# Reshaping a nanobody against a bacterial DUF2218 protein

A histidine on a strand, with valines nearby and acidic residues around them, marks this site on a bacterial DUF2218 domain-containing protein. The binder is a 113-residue nanobody. All structures and outcomes here come from computation, and none has been measured.

Target sequence: MPTSTAAVATDRGGRYIKQLCSHFSKKAESVYDESSGHTVFEFGEARMTATDTELRLEVSAADEPLLGRVEYVVADHLERFAARDGLTVEWRRDT

Starting nanobody: QVQLQESGGGLVQPGGSLRLSCAASGTSSSFGLAGWYRQAPGKERELVASITLGGSTLYAESVEGRFTISRDNVKNTLYLQMNSLKPEDTAMYYCRDARDGSWGQGTQVTVSS

The predicted pose of the binder on its target:
């Protein structure tokens, strides 16, 4: 199953997990707490974990086009929520 | 709607193992995205592990490598195998189905010598 990961330097990862999962739960199954989140879309899924210095994102989907869709949805929303911090998400795909 | 019943908790020594079970029943008996949570005295409830219908998992860093979440879709049961237990794992453990948001009554795990 195609998978992509990103590590985003931030001390606000838990805040962003709550924002992402709360937003996504409107149309997707989602579980989260202060430092972890797991969201399941029809087209793929996202797993999120936070430490004091880093937000780790792992996304996966059935094929590469759908993986690109999950990457876009997650990164787009995170970058909008984190506009004050100027965060960008750089994905690394597993082969 | 979904009724969740946890079991399998108990008192164990450090380094011991327990297997928790969560049975789902009601009008929507199959788990969707499911998880185990725990709450220690004086702390907020935290996610321990989650699992999708297809078997993808997420673990809290504090339990990774020691705990394993699994599911049996025929029996509509969620499991948490807990190995190498530590006093810090002492908590009330709850299961949850993300579709319904319901909580069970919990099962107590106590790790003490």
């Amino acid at each position: 199953m195609p998978t992509s990961t990103a590590a985003v330097a931030t001390d606000r990862g838990g805040r962003y997990i709550k924002q992402l999962c709360s937003h996504f739960s409107k149309k997707a199954e989602s579980v989260y707490d202060e430092s972890s989140g797991h969201t399941v879309f029809e087209f793929g899924e996202a797993r999120m974990t936070a430490t004091d210095t880093e937000l780790r994102l792992e996304v996966s989907a059935a094929d590469e086009p759908l993986l690109g869709r999950v990457e876009y949805v997650v990164a787009d929303h995170l970058e909008r929520f984190a506009a004050r911090d100027g965060l960008t998400v750089e994905w690394r795909r597993d082969t | 709607q979904v009724q969740l019943q946890e079991s399998g908790g108990g008192l164990v020594q450090p380094g011991g193992s327990l297997r928790l079970s969560c049975a789902a029943s009601g009008t929507s008996s199959s788990f969707g995205l499911a998880g185990w949570y725990r709450q220690a005295p004086g702390k907020e409830r935290e996610l321990v592990a989650s699992i999708t219908l297809g078997g993808s998992t997420l673990y809290a860093e504090s339990v990774e490598g020691r705990f394993t979440i699994s599911r049996d879709n025929v029996k509509n049961t969620l499991y948490l195998q807990m190995n190498s237990l530590k006093p810090e794992d002492t908590a009330m453990y709850y299961c949850r189905d993300a579709r319904d948001g319901s909580w069970g009554q919990g099962t107590q795990v106590t790790v003490s010598s």

Numbering is sequential along each chain, without an antibody scheme. At the start, the target's histidine, H38, meets L33 of the binder's CDR1 loop and S50, T52 and L58 of CDR2. CDR3 reaches target E29, while the framework lies beside the target loop bearing D33 and E34.

## T52Y/T57H

Q: What does T52Y/T57H do to affinity for the target?

A: It sharply lowers predicted affinity. Binder T52 rests against target H38, and binder T57 has a backbone hydrogen bond with target R47. The mutant cannot be placed reliably. The larger rings may crowd CDR2, but neither can be blamed individually.

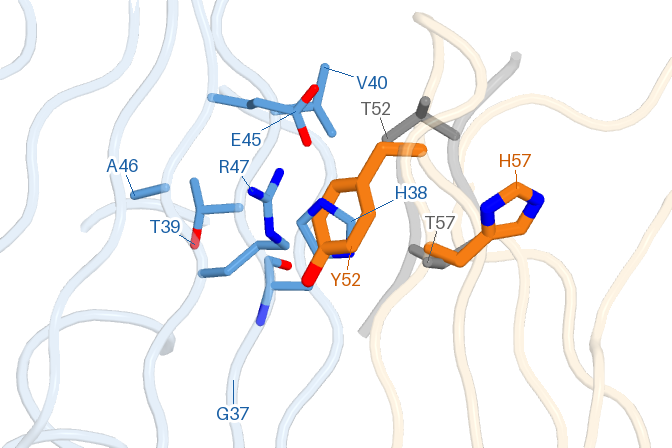
T52Y/T57H overlaid on the earlier pose near target H38 and R47, with old side chains gray, new ones orange and target residues blue. In every panel, a dashed line is a polar contact in that particular model; a bond that most other predictions lack is treated as absent in the text.

## S50N

Q: Would S50N be expected to raise or lower binding?

A: Lower it, most likely by a lot. The binder's serine hydrogen-bonds to target H38, and with asparagine no dependable complex emerges. An amide can also form hydrogen bonds, so its size or geometry may be the problem.

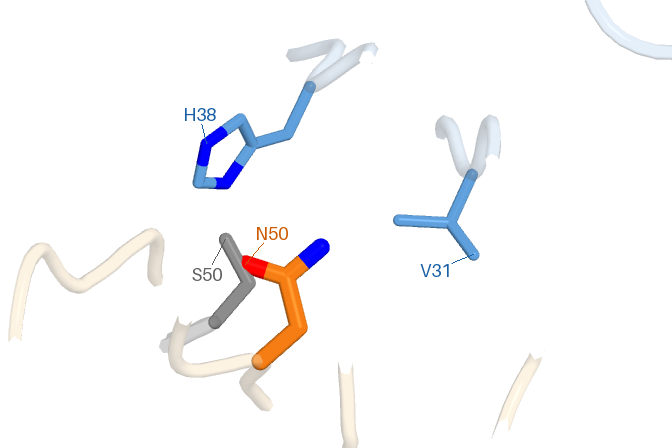
S50N beside target V31 and H38.

## S50G

Q: What happens to binding in the S50G mutant?

A: It likely falls steeply. Glycine removes the hydroxyl that bonds to target H38, and the binder's placement becomes uncertain. Being small is apparently not enough here.

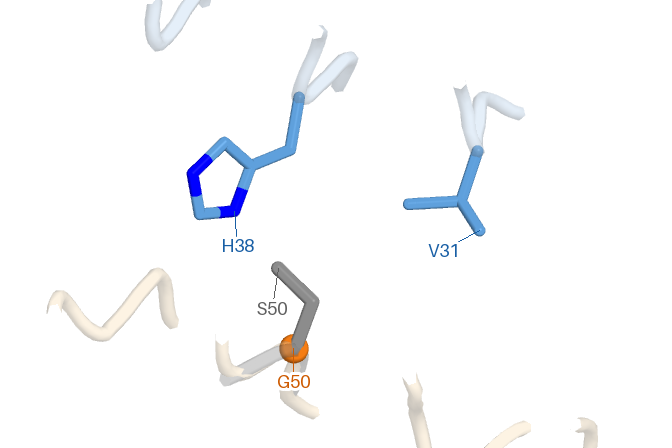
S50G overlaid on the earlier pose near target V31 and H38.

## L33Y/T57Y

Q: Would L33Y/T57Y hurt how this binder sticks?

A: Yes, it is predicted to hurt badly. Binder L33 nestles among target E29, S30, V31, H38 and V40, while binder T57 bonds to target R47 through the backbone. The mutant finds no convincing fit. Tyrosine may overfill the leucine's space, though either substitution could be responsible.

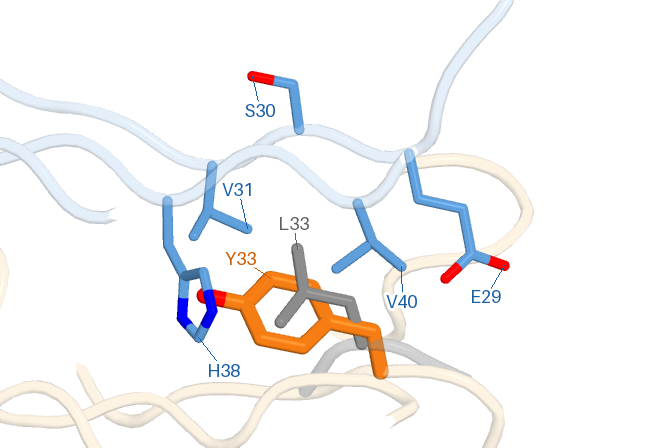
L33Y overlaid on the earlier pose among target E29, V31, H38 and V40.

## R96L

Q: Would ordering R96L give me a better binder than I have now?

A: Yes, a much better one, by prediction. In CDR3, arginine only grazes target S30 and V31, whereas leucine settles against V31. The framework also gains contacts: binder Y37 hydrogen-bonds to the backbone of target Y32, and binder L47 leans on that same residue. A compact nonpolar side chain probably suits the valine better than a long charged one, letting the surfaces close up. R96L is carried forward.

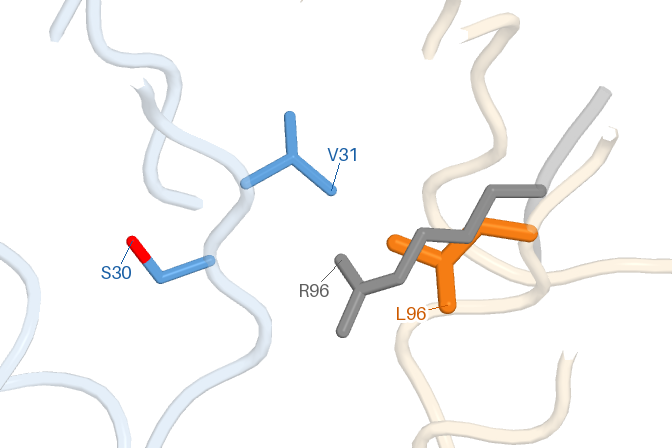
R96L beside target S30 and V31.

## R99P

Q: If R99P went into the binder, would the complex be more or less stable?

A: About equally stable, in the prediction. Proline lies against target E29 as arginine does. Binder L47 gains contact with target S36, while binder A98 loses contact with target E29. A positive charge at 99 thus seems dispensable, but the best design so far keeps arginine.

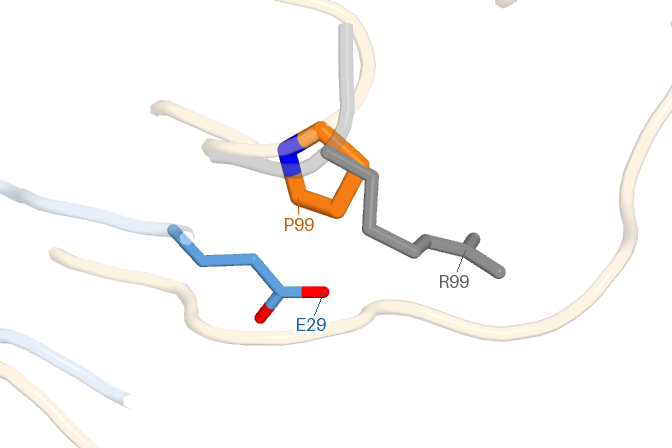
R99P beside target E29.

## L53R/R99H

Q: What does L53R/R99H do to affinity?

A: It raises predicted affinity. In CDR2, L53 has no lasting contact, but arginine just reaches target E29. Histidine at binder position 99 maintains contact with that glutamate. Attraction between the new arginine and the acid is plausible, though this mutant cannot divide the credit. Both substitutions join R96L.

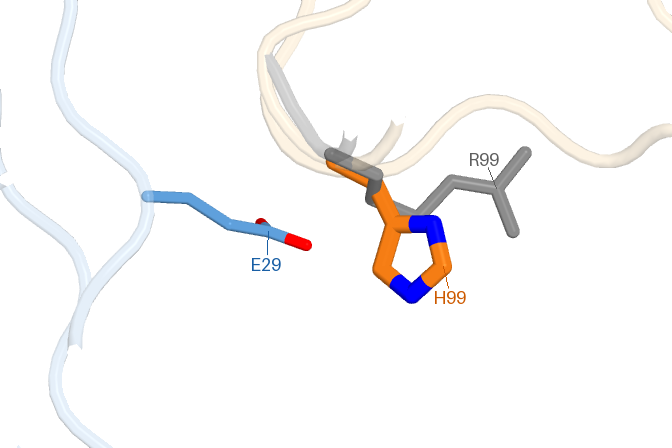
R99H beside target E29.

## L58N

Q: Relative to the best design so far, would L58N be expected to raise or lower binding?

A: Most likely lower it, and severely. Binder L58 lies against target H38 and R47, and asparagine leaves the docking unresolved. A shorter, polar side chain probably covers the histidine ring and the arginine's carbon chain poorly.

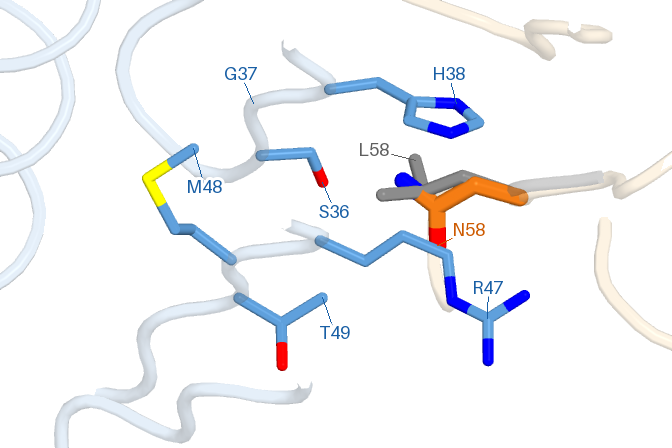
L58N overlaid on the earlier pose near target G37, H38 and R47.

## G32Y/T52L

Q: What happens to binding in the G32Y/T52L mutant?

A: It likely drops a long way. Binder G32, in CDR1, skims target E29, and binder T52 sits against target H38 and V40. Both substitutions add bulk, which may be the trouble, but there is no trustworthy structure to show where.

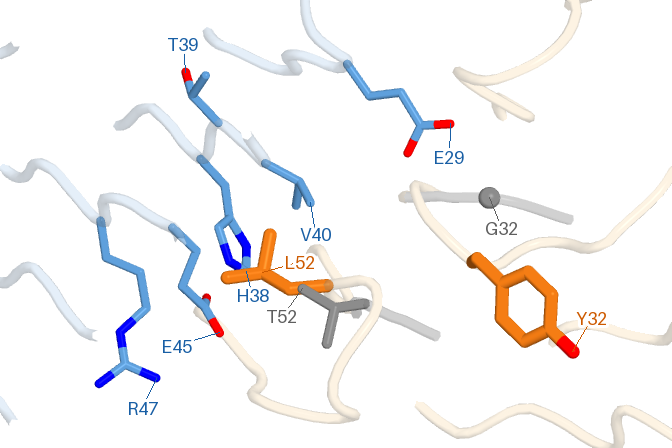
G32Y/T52L overlaid on the earlier pose near target E29, H38 and V40.

## R53S/L58N

Q: Would R53S/L58N hurt how this binder sticks?

A: Yes, a large loss is predicted. The binder gives up a positive charge near target E29 and the leucine covering target H38 and R47, and its position becomes unclear. L58N is already very damaging alone, so this says little about R53S.

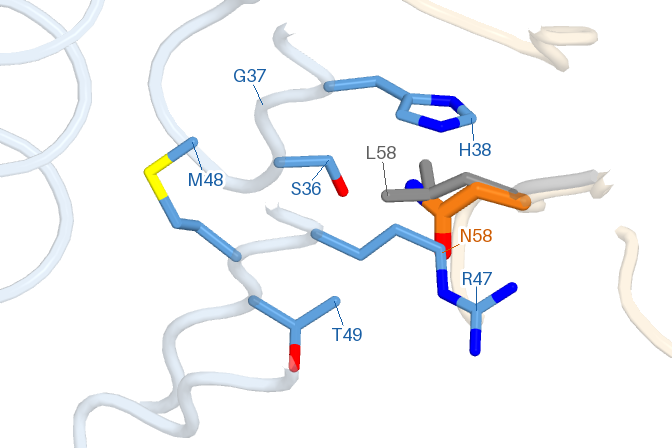
L58N overlaid on the earlier pose beside target H38 and R47.

## S50D/T52S

Q: Would ordering S50D/T52S give me a better binder?

A: No, it is expected to be worse. Binder D50 keeps a hydrogen bond to target H38 and adds contact with V31. Binder S52 bonds to target E45 but lacks threonine's packing against H38 and V40, and binder L58 also loses touch with H38. The lost packing may outweigh the new contacts, although neither substitution is tested alone.

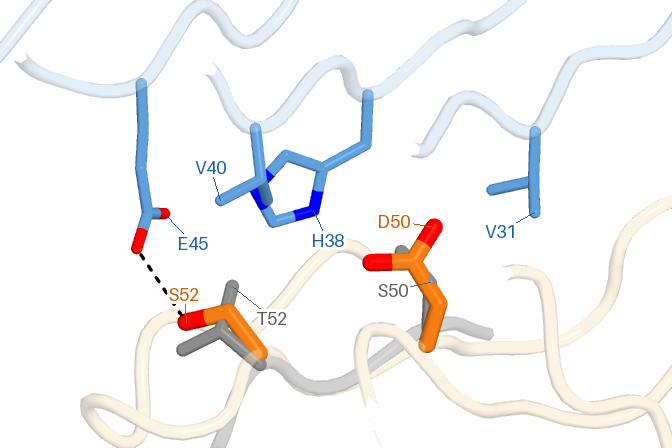
S50D/T52S among target V31, H38, V40 and E45.

## G32Y/S50V

Q: With G32Y/S50V, would the complex be more or less stable?

A: Far less stable, as modelled. Valine cannot replace the binder serine's hydrogen bond to target H38, and tyrosine adds a ring where glycine brushes target E29. Either might explain why no reliable arrangement appears.

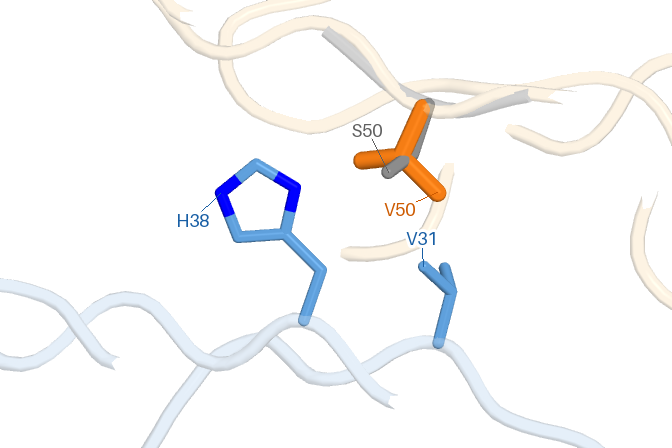
S50V overlaid on the earlier pose near target V31 and H38.

## G32E

Q: What does G32E do to affinity?

A: It lowers computed affinity. Old and new residues alike make only glancing contact with target E29, so contacts do not explain the loss. Repulsion between the acids, or the loss of glycine's backbone freedom, could.

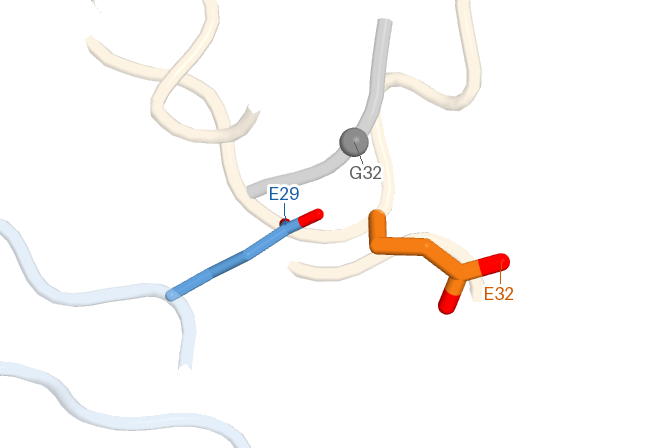
G32E beside target E29.

## G101K

Q: Would G101K be expected to raise or lower binding?

A: Raise it, most likely. This CDR3 glycine makes no persistent contact, and lysine only brushes S25 on a target helix. So light a touch explains little, but extra positive charge may suit this acidic site. G101K joins L53R/R96L/R99H in the best design so far.

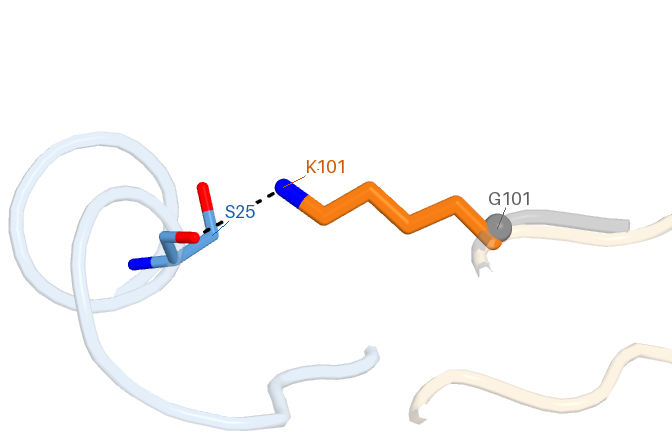
G101K beside target S25.

## H99R

Q: What happens to binding in the H99R mutant?

A: It likely stays put. Binder H99 now hydrogen-bonds to target E29 as well as resting on it, and arginine keeps only the packing. The tie suggests that L53R supplies the earlier gain from L53R/R99H, although binder K101 is now present too. Histidine stays.

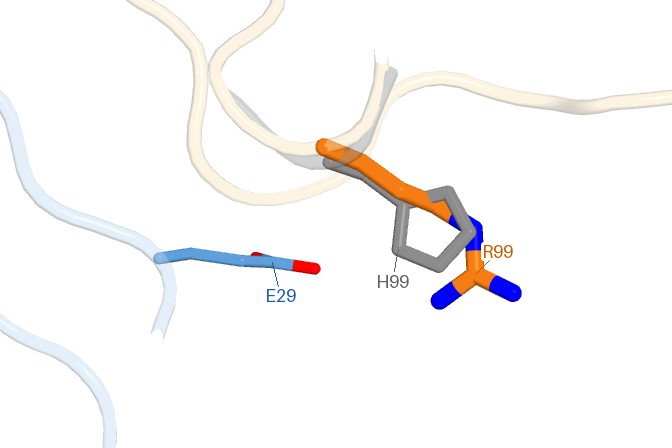
H99R beside target E29.

## S50H

Q: Would S50H hurt how this binder sticks?

A: Yes, it is predicted to hurt greatly. Binder S50 both touches and hydrogen-bonds to target H38, and histidine yields no credible complex. As with asparagine, polarity apparently cannot make up for extra size.

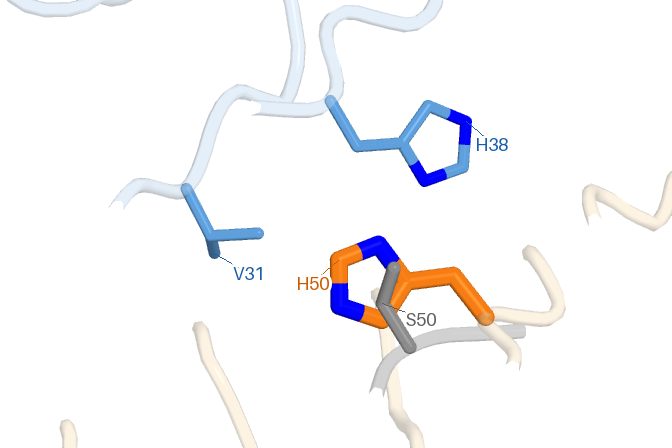
S50H beside target V31 and H38.

## L58V

Q: Would ordering L58V give me a better binder?

A: No, the prediction is for a much worse one. Valine still contacts target H38 and R47, and binder E46 is no longer close to the like-charged target D33, so contacts do not account for the drop. Leucine's reach and shape may matter as well as its nonpolar character.

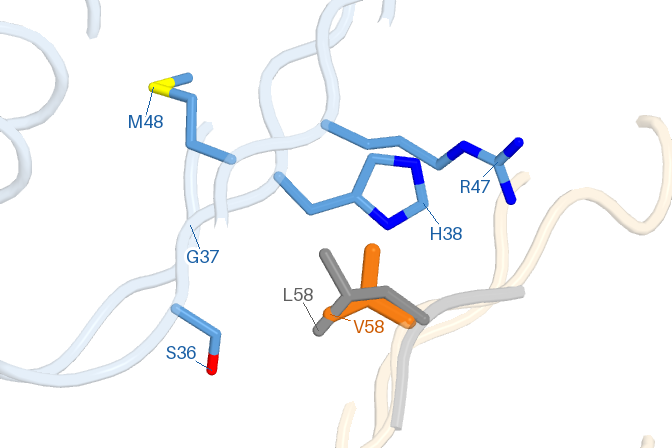
L58V beside target G37, H38 and R47.

## L33D/L58T

Q: If L33D/L58T went in, would the complex be more or less stable?

A: It is expected to be much less stable. Binder L33 covers a patch that includes target V31 and V40, and binder L58 covers target H38 and R47. The mutant has no well-defined placement. Burying aspartate beside valines is probably costly, and threonine shares the short, branched shape of the valine in L58V, but their effects cannot be separated.

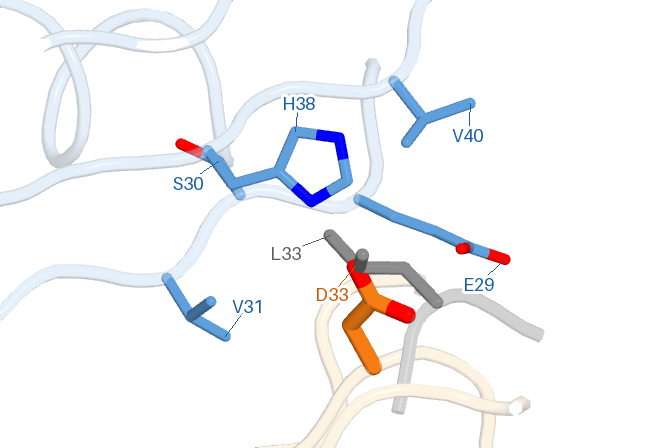
L33D overlaid on the earlier pose among target E29, V31, H38 and V40.

## S56Q

Q: What does S56Q do to affinity?

A: It lowers predicted affinity. In CDR2, S56 hydrogen-bonds to target E45, whereas glutamine merely lies against it. The longer side chain probably carries its polar group out of bonding position.

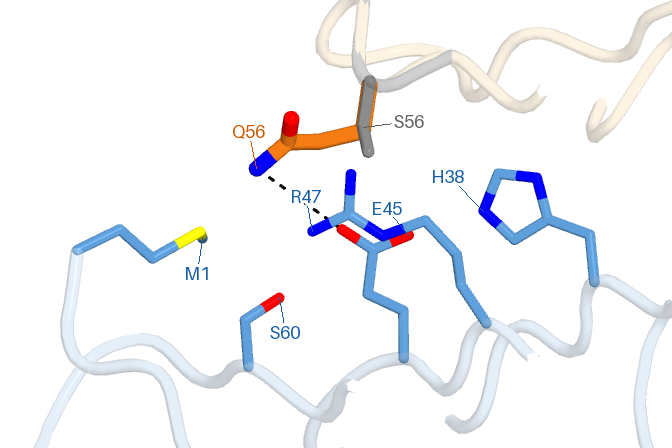
S56Q near target H38, E45 and R47.

## What this target wants from a binder

The best design overall is L53R/R96L/R99H/G101K, which is predicted to bind far better than the start and has a confidently modelled interface.

Final sequence: QVQLQESGGGLVQPGGSLRLSCAASGTSSSFGLAGWYRQAPGKERELVASITRGGSTLYAESVEGRFTISRDNVKNTLYLQMNSLKPEDTAMYYCLDAHDKSWGQGTQVTVSS

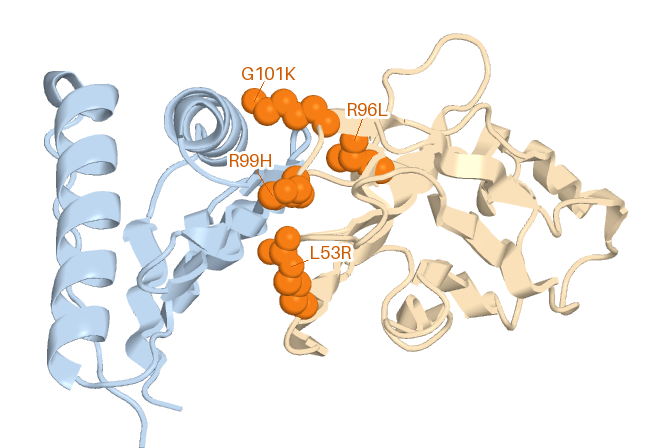
The whole final complex, with the target pale blue, the binder pale orange and side chains that differ from the start as orange spheres.

The predictions favor a close fit around target H38, V31 and V40. On the binder, that means a small hydrogen-bonding serine at 50 and leucine at 58. Binder L33 and T52 also look worth keeping, though they are changed only in double mutants. Leucine at 96, against target V31, gives the largest gain and comes with added framework contacts from Y37 and L47.

At the acidic rim, the predictions favor serine at binder position 56 for target E45, and apparently positive residues at 53 and 101. In the final model, binder R53 forms a salt bridge with target E29. Position 99 is tolerant, accepting arginine, histidine or proline.

They disfavor enlarging or removing the binder's side chain at 50, shortening the one at 58, and placing glutamine at 56 or glutamate at 32. Less certainly, they also argue against extra bulk at 33, 52 and 57.